# Side-chain requirements of a minibinder for an SDR family oxidoreductase

The target was an SDR family NAD(P)-dependent oxidoreductase from Pseudomonadota.

Target sequence: MRLDGKRALVTGGTAGIGLAIARALAAEGAKVILSGRDLARAEAVAATLPDAEAIAADLSRPGDQVRLIEEVAERWPDLALLVNNAGMQVNLPATGLGDAGLADQMRAEVELNLTAPALLSLGLMPVLARQDEAAVVNITSGLAIVPKRTAPVYCATKAGLRNLTRSLRFRCEDAAPTVRMIDVVMSYVDTAMTAGRSGKKISADAAAADVLSGLRRGRDIVWVGKTRVLRWLDCLLPGLATRILRNS

Starting binder sequence: SILSSFEWDPSSTDEEAIWDYLDQYIDLIENGEIDEDNEEVDAIMKAFFGSLSEDRLAIILNEFTQ

In silico complex, binder last:
Amino acid sequence: MRLDGKRALVTGGTAGIGLAIARALAAEGAKVILSGRDLARAEAVAATLPDAEAIAADLSRPGDQVRLIEEVAERWPDLALLVNNAGMQVNLPATGLGDAGLADQMRAEVELNLTAPALLSLGLMPVLARQDEAAVVNITSGLAIVPKRTAPVYCATKAGLRNLTRSLRFRCEDAAPTVRMIDVVMSYVDTAMTAGRSGKKISADAAAADVLSGLRRGRDIVWVGKTRVLRWLDCLLPGLATRILRNS
Amino acid sequence: SILSSFEWDPSSTDEEAIWDYLDQYIDLIENGEIDEDNEEVDAIMKAFFGSLSEDRLAIILNEFTQ
Repeated sequence: MRLDGKRALVTGGTAGIGLAIARALAAEGAKVILSGRDLARAEAVAATLPDAEAIAADLSRPGDQVRLIEEVAERWPDLALLVNNAGMQVNLPATGLGDAGLADQMRAEVELNLTAPALLSLGLMPVLARQDEAAVVNITSGLAIVPKRTAPVYCATKAGLRNLTRSLRFRCEDAAPTVRMIDVVMSYVDTAMTAGRSGKKISADAAAADVLSGLRRGRDIVWVGKTRVLRWLDCLLPGLATRILRNS
Repeated sequence: SILSSFEWDPSSTDEEAIWDYLDQYIDLIENGEIDEDNEEVDAIMKAFFGSLSEDRLAIILNEFTQ
């Protein structure tokens, strides 16, 4: 896909990986729309980029999902790229079940990580399908393939998003052949959100470079950083990773 | 071929050596020099991961579950 002149919406585009993707898209000549919960923050970030605009939405809220679809379709009928990057991760305590606040956070986690990408993809499909060349990029995770104990609903939402992306790809092949559905298997990235956590991290800029390379090449799946190792383990030695992680 | 020049020392205990070995294949795929689903690479990777102890495999997998 050529990126120069393309209208791109990046959800969660005001920080972390989303901002890095938005910057990389803008550097390629894309016209970027940044979505975030805080309009003032999104406008401030957009002002730092060439040809960028801001829009406010809390995509954990069903009403905001519908309003974003309607507003984007009206204001930017040239939309050619949707990057579903907005996400959150709810961690369970090491012991116990958590509290009532975790239940609400887990509901918001499902809305933000899975429901919003599904509704935005389907709701904006009529706009995307009118373009000569368009794509939906769903930011998934290596945790969709190899889950971790402390974030079970997060892992489930990312696995669901991978399967949703495959299902929508079949629909696009049938009914919207100019729209490519792209699954980005994201690595553990060094951002403000992961600051202070141990472990090896890829930079946000390097992760964004992998995403853009996959977009330009027309890849169905983009393996960010070293997540391709998970392809080999899961595809070639099924169940091995799960067996090992169960005991670690 | 270029793939035959990539050697693995099965006695190595260095985690960095595992990643250095894997990176040679990843780089070829990312540079477009071989296909993503190259059958020769898949066979080499299956043999490589199958030869590692569970403790070493756990170290590799913990990279992705942080």

All structures and effects reported here are predictions from a structural model, plausible but unverified by experiment.

## The third helix and the binder's acidic residues

The first step gave the binder arginine in place of Lys46, aspartate in place of Glu54 and serine in place of Phe64. In the model, these mutations appeared to leave it worse at binding than the starting design, which remained the reference. Phe64, in the third helix, had rested against the target's Lys226, Thr227, Val229 and Leu230, whereas serine reached only Leu230. Arg46 gained a hydrogen bond to the backbone of target Leu236 but lost Leu237, and Asp54 formed a salt bridge with target Arg243. These polar gains probably could not offset the loss of the aromatic ring.

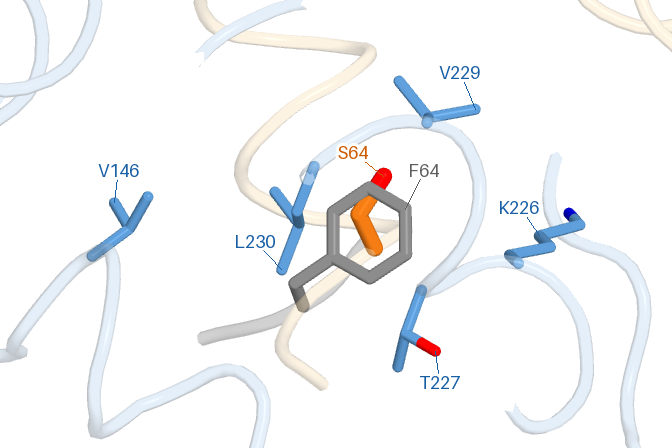
Serine in place of Phe64 near target Lys226, Thr227, Val229 and Leu230, with the old side chain gray, the new one orange and target residues blue. Only one of the repeated predictions is pictured each time, with dashes for its possible hydrogen bonds; the discussion ignores those that don't recur across predictions.

With isoleucine in place of Glu36 and phenylalanine in place of Leu57, the complex was predicted to be much less stable. Glu36, in the loop after the first helix, had formed salt bridges with the target's Arg219 and Arg228, while Leu57 had lain against its Leu240 and Ile244. The variant could not be placed reliably, so its contacts were unknown, although isoleucine cannot supply the lost charge.

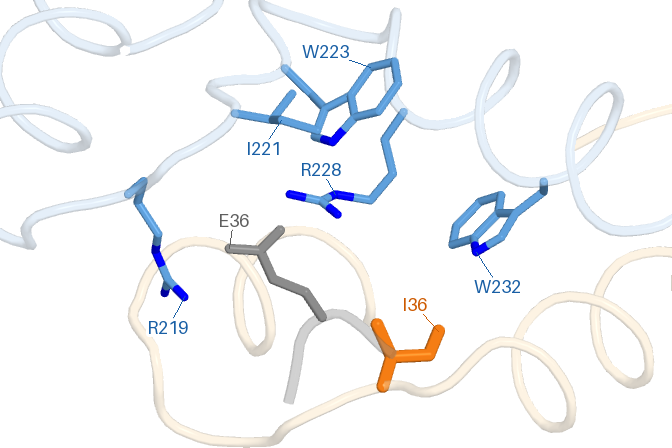
Isoleucine in place of Glu36 near target Arg219 and Arg228, with the variant laid onto the earlier design's pose.

The next step combined glutamine in place of Tyr25, tyrosine in place of Glu54 and serine in place of Asn62, which together tended to worsen predicted binding greatly. Again the model settled on no dependable arrangement. Glu54 and Asn62 had only grazed the target, but Tyr25, in the first helix, had leaned on its Trp232, making the loss of that ring a plausible cause.

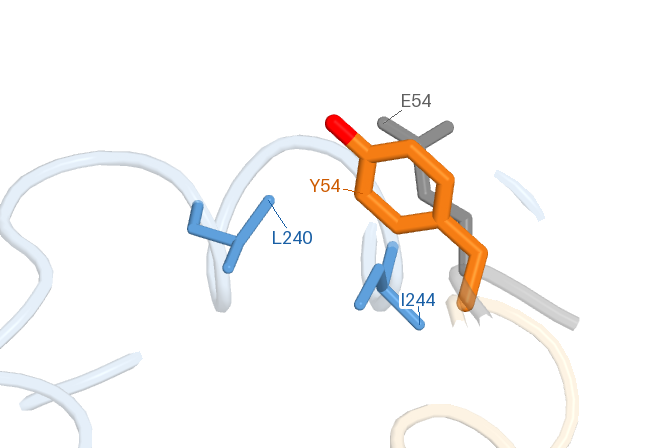
Tyrosine in place of Glu54, with target Leu240 and Ile244.

For the variant with phenylalanine in place of Glu30 and arginine in place of Asp42, computed binding strength seemed lower than for the reference. Glu30 had made a backbone hydrogen bond with the target's Arg217, and Asp42, in the second helix, a salt bridge with its Arg231. The variant's position was uncertain, but a positive charge facing Arg231 would be expected to repel it.

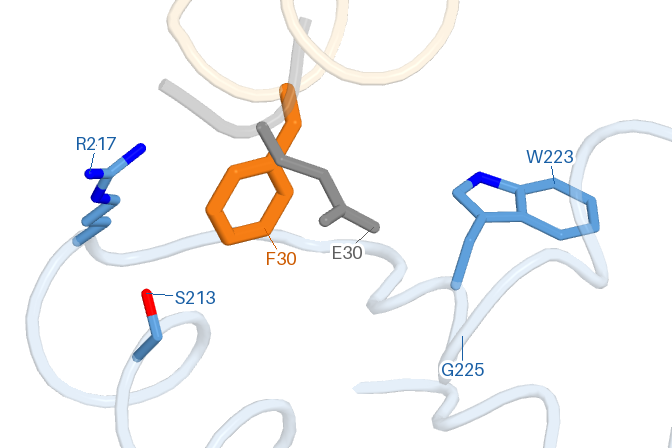
Phenylalanine in place of Glu30, with target Ser213, Arg217, Trp223 and Gly225.

Against the reference, the variant with isoleucine in place of Phe6 and leucine in place of Ala58 won on predicted affinity, and both mutations were carried forward. Binder position 6 had no lasting contact before or after. Ala58 had scarcely reached the target's Ile244, whereas the longer leucine settled against both Ile244 and Ser248. This added packing was the likelier source of the gain, though neither mutation was tested alone.

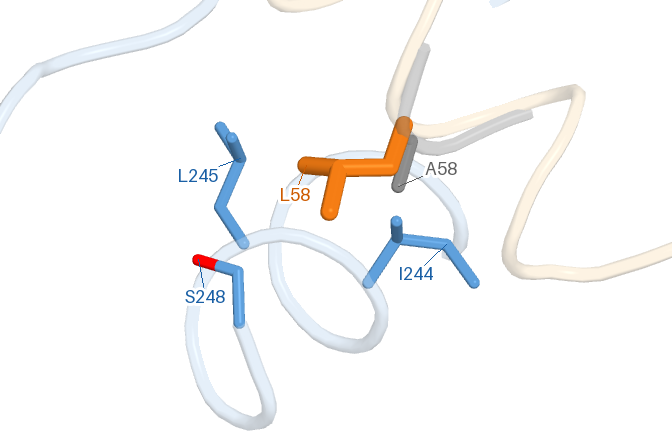
Leucine in place of Ala58, with target Ile244, Leu245 and Ser248.

## The surface around the target's Trp232 and Leu236

In the model, valine in place of Leu22 and leucine in place of Ile26 appeared to leave the binder worse at binding. Position 22 stayed at the margin of the target's Val229 and Trp232, and Leu26 kept Trp232 while adding Arg228. Nearby, however, the binder's Tyr25, Ile29 and Glu30 lost their respective contacts with Trp232, Arg228 and Arg217. Despite new polar contacts elsewhere, these conservative mutations may have unsettled the fit of the first helix.

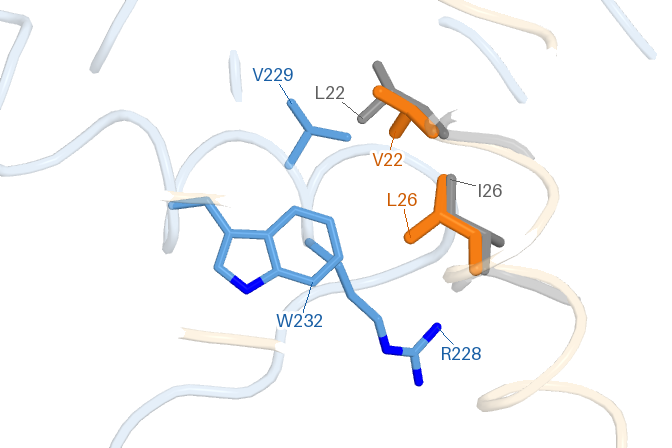
Valine in place of Leu22 and leucine in place of Ile26 near target Arg228, Val229 and Trp232, with the old binder laid onto the new pose.

Once the binder acquired leucine in place of both Met45 and Lys46, the modelled complex was less stable. Leu45 still met the target's Trp232, Leu46 still met its Leu236 and Leu237, and the binder's Ile29 also reached Trp232. The contacts did not explain the decline.

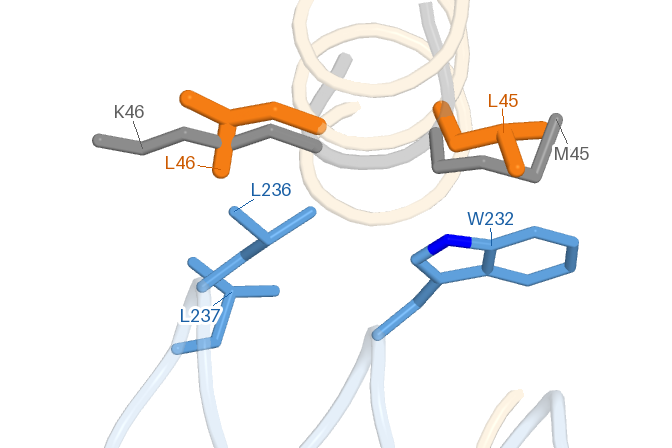
Leucine in place of Met45 and Lys46, with target Trp232, Leu236 and Leu237.

The following step paired tyrosine in place of Ile60 with serine in place of Phe64, a combination that tended to worsen predicted binding sharply. Ile60 had only brushed the target's Val229, and no trustworthy structure emerged for the variant. Both designs containing Ser64 had now lost, suggesting that the patch around target Val229 and Leu230 needed a large nonpolar partner.

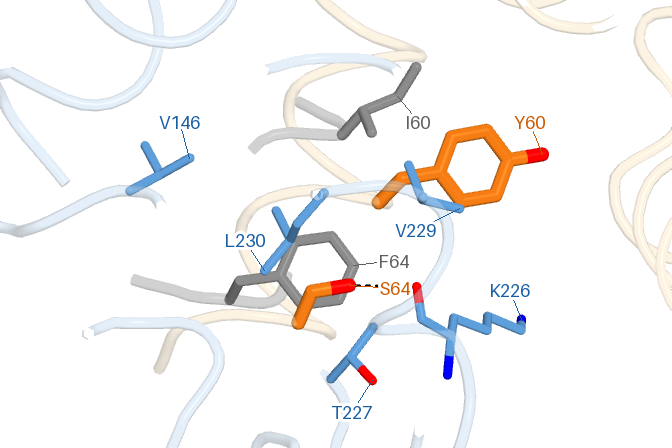
Tyrosine in place of Ile60 and serine in place of Phe64, with target Val146, Lys226, Thr227, Val229 and Leu230.

With glutamine in place of Glu30 and glycine in place of Leu57, predicted binding strength seemed lower than for the reference. Gln30 gave up the hydrogen bond with the target's Arg217 and only skimmed Asp210 and Gly225. Gly57 lost target Leu240 and nearly all contact with Ile244. Glycine removes nonpolar bulk and also destabilizes helices, and either effect could have contributed.

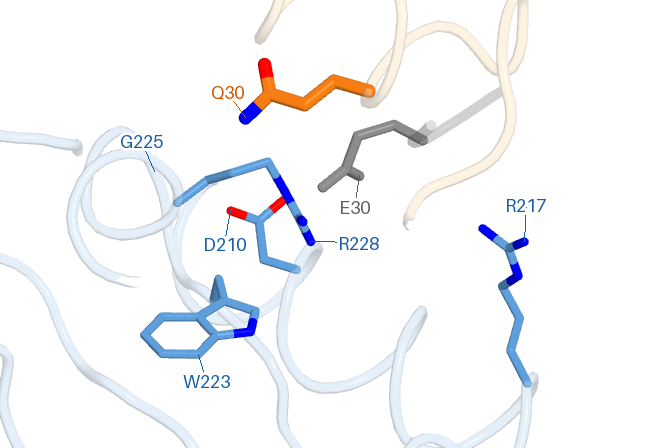
Glutamine in place of Glu30, with target Asp210, Arg217, Trp223, Gly225 and Arg228.

Against the reference, the variant with alanine in place of Asp42 and leucine in place of Lys46 lost heavily on computed affinity. Leu46 again preserved the contacts of lysine, but Ala42 forfeited the salt bridge with the target's Arg231 and drew back from Leu236. The bridge between binder Asp23 and target Lys226 also disappeared. Since the earlier Leu46 variant had suffered less, removal of the acid at position 42 probably mattered.

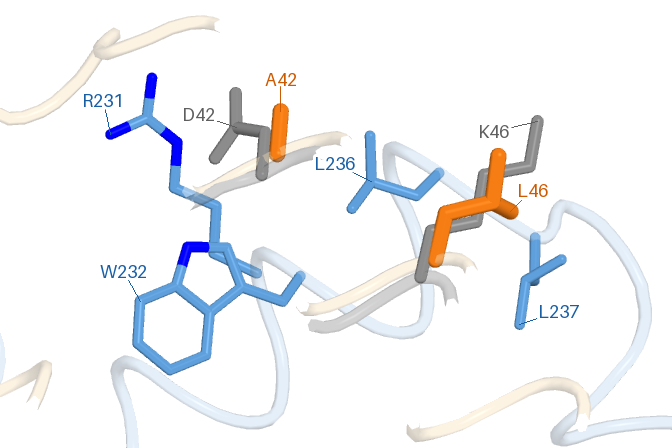
Alanine in place of Asp42 and leucine in place of Lys46, with target Arg231, Trp232, Leu236 and Leu237.

## The edges of the interface and the Glu36 loop

Arginine in place of Glu30, glutamate in place of Ala47 and leucine in place of Thr65 together appeared to leave the modelled binder better at binding, and this design became the reference. Arg30 retained the backbone hydrogen bond with the target's Arg217 and added a salt bridge with Asp210, which glutamate, phenylalanine and glutamine cannot form. In the binder's tail, Leu65 met target Val146, whereas threonine had met Leu143 and Leu245. Position 47 stayed clear of the target, while binder Asp37 gained a bridge to target Arg231. The credit could not be divided among the mutations.

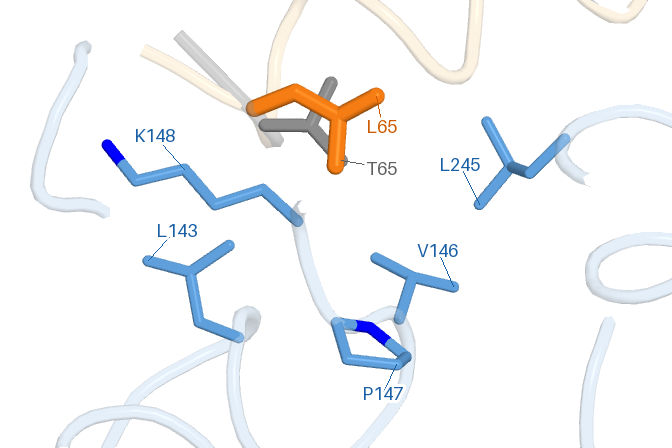
Leucine in place of Thr65, with target Leu143, Val146, Pro147, Lys148 and Leu245.

When this binder acquired isoleucine in place of Glu36, aspartate in place of Glu54 and phenylalanine in place of Leu57, the complex was predicted to be far less stable. Ile36 lay against the target's Trp223 and Arg228, with a backbone hydrogen bond to the latter, but the salt bridges to Arg219 and Arg228 were gone. Asp54 paired with target Arg243, and Phe57 extended its reach to Leu233 and Ala241. Broader nonpolar contact evidently did not guarantee a better design.

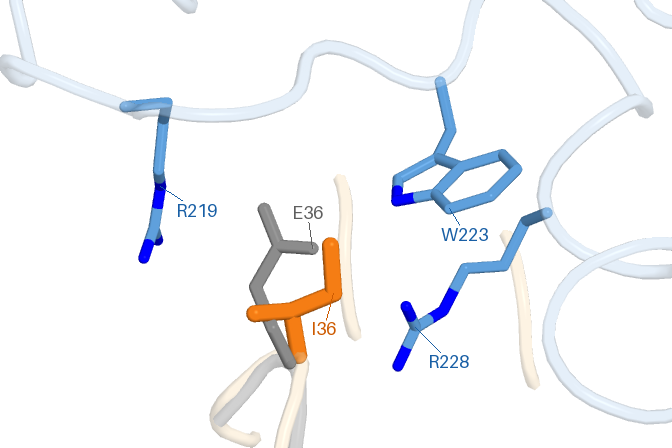
Isoleucine in place of Glu36, with target Arg219, Trp223 and Arg228.

The next step used only isoleucine in place of Glu36 and aspartate in place of Glu54, which also tended to worsen predicted binding greatly. Phe57 was therefore not needed for a large loss. Ile36 exchanged its predecessor's salt bridges for contact with the target's Trp223 and Arg231, while Asp54 bridged to Arg243 but left Ile244. The binder's Asp23, Tyr25 and Arg30 lost contacts too, suggesting that the loop helped to position the first helix.

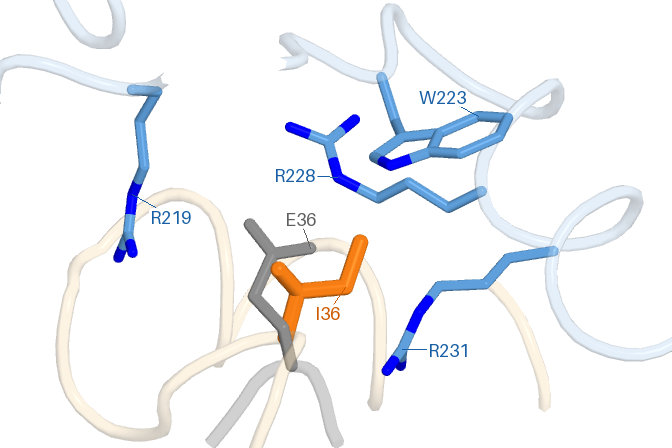
Isoleucine in place of Glu36, with target Arg219, Trp223, Arg228 and Arg231.

For the variant with isoleucine in place of Glu36, methionine in place of Asp42 and aspartate in place of Glu54, modelled binding strength seemed far below that of the reference. Met42 touched the target's Cys235 and Leu236, and Ile36 made a backbone hydrogen bond with Trp232, while Asp54 again found Arg243. Neither position 36 nor 42 could now pair with the target's arginines, however, and binder Arg30 sat close to the like charge of target Arg228. Poor charge complementarity was a likely cause.

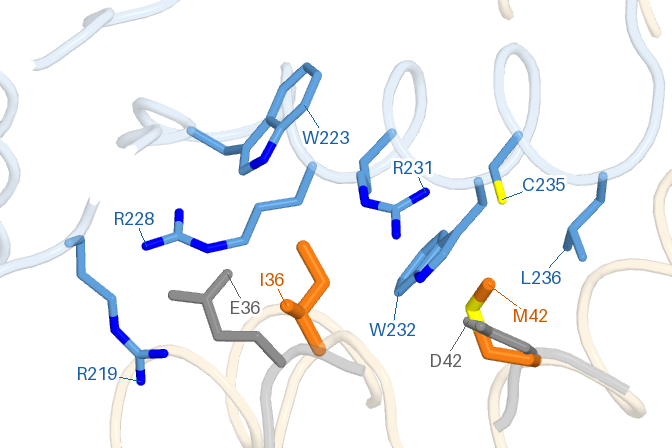
Isoleucine in place of Glu36 and methionine in place of Asp42, with target Arg219, Arg228, Arg231, Trp232, Cys235 and Leu236.

## The target's Lys226 and neighboring arginines

Against the reference, the variant with asparagine in place of Asp23 and glutamate in place of Gly50 won on predicted affinity and replaced it. Asn23 surrendered the salt bridge with the target's Lys226, but the binder's Glu63 took it over. At position 50, glycine had hardly reached target Leu237, whereas glutamate rested against it, as did the neighboring Phe49. Fuller coverage of Leu237 and a steadier second helix may have helped, although the mutations were not separated.

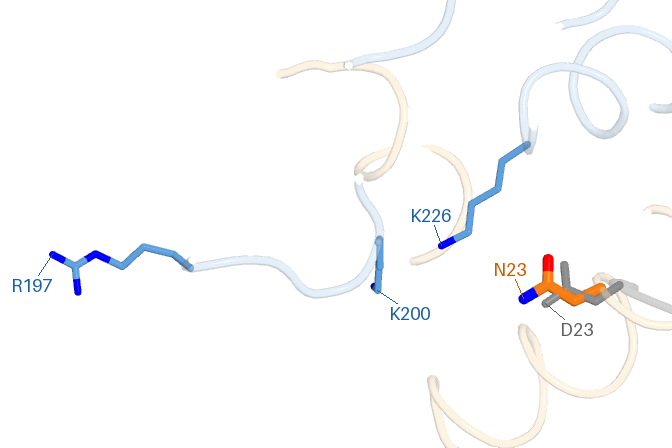
Asparagine in place of Asp23, with target Arg197, Lys200 and Lys226.

In the model, valine in place of Ile29 and isoleucine in place of Glu36 appeared to leave the binder worse at binding. Val29 kept its contact with the target's Arg228, and Ile36 touched Arg228 and Arg231 without replacing the salt bridges. Because Glu54 and Leu57 were intact here, the result strengthened the case for an acid at position 36.

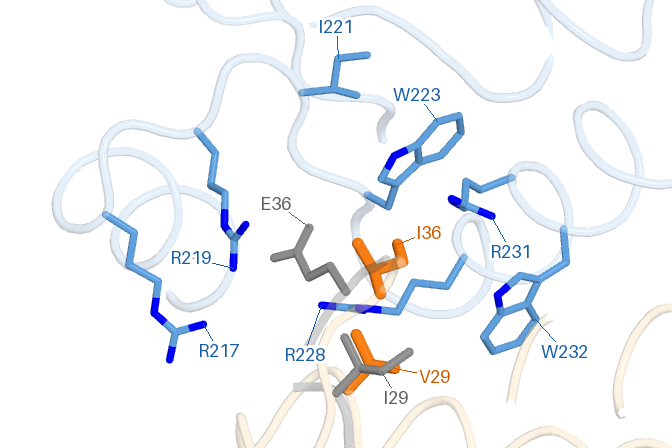
Valine in place of Ile29 and isoleucine in place of Glu36, with target Arg219, Trp223, Arg228 and Arg231.

With tyrosine in place of Trp19 and tryptophan in place of Glu36, the complex was expected to be much less stable. Tyr19, in the first helix, kept the target's Lys226 but lost Val229. Trp36 met target Trp223 and made a backbone hydrogen bond with Arg231, abandoning Arg219 and Arg228, and the binder's Lys46 and Phe49 lost target Leu237. An aromatic ring seemed no better a substitute for Glu36 than isoleucine had been.

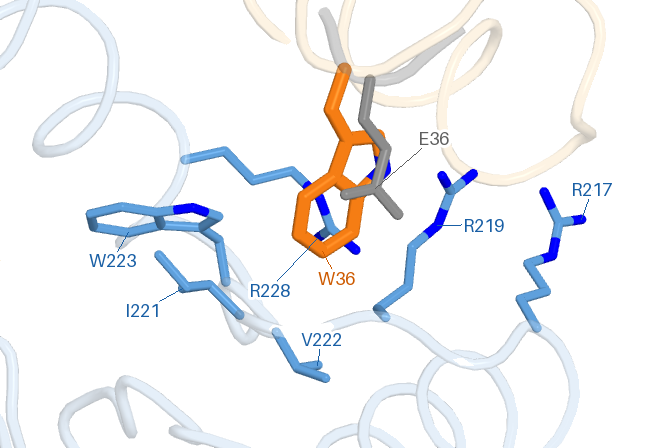
Tryptophan in place of Glu36, with target Arg217, Arg219, Trp223 and Arg228.

## The interface as a whole

The best design carried Ile6, Asn23, Arg30, Glu47, Glu50, Leu58 and Leu65. It was predicted to bind far better than the starting design, and the model placed its interface with confidence.

Final binder sequence: SILSSIEWDPSSTDEEAIWDYLNQYIDLIRNGEIDEDNEEVDAIMKEFFESLSEDRLLIILNEFLQ

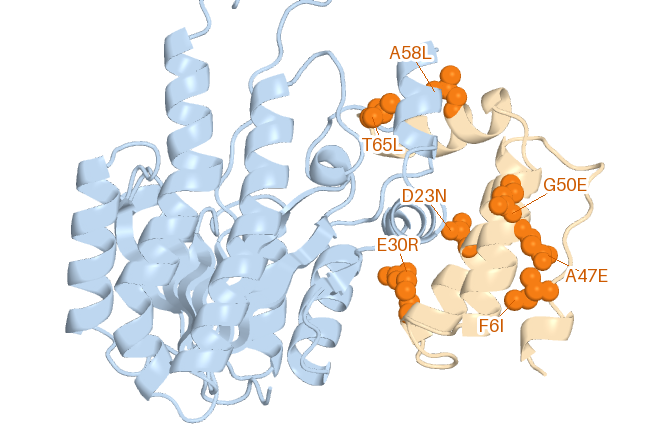
The final complex, with the target pale blue, the binder pale orange and side chains that differ from the start as orange spheres.

The predictions favored a nonpolar center bordered by complementary charges. The binder's Tyr25, Ile26, Val41, Met45 and Phe49 surrounded the target's Trp232, while the large rings of Trp19 and Phe64 covered its Val229. Leucines at binder positions 57, 58 and 61 suited the surface around target Ile244. Leu65 against target Val146 and Glu50 against target Leu237 each accompanied a gain.

At the border, the model favored an acid at binder position 36 for the target's Arg219 and Arg228, another at 42 for Arg231, and arginine at 30 for Asp210. Target Lys226 could be served by Glu63 once Asp23 was gone. The changes to avoid were removing the acid at 36 or 42, shrinking Phe64, and putting glycine or phenylalanine at 57. Aspartate at 54 and leucine at 46 also appeared only in losing designs. Because every step combined mutations, these preferences remained inferences, best supported where a loss recurred with different partners, as at positions 36 and 42.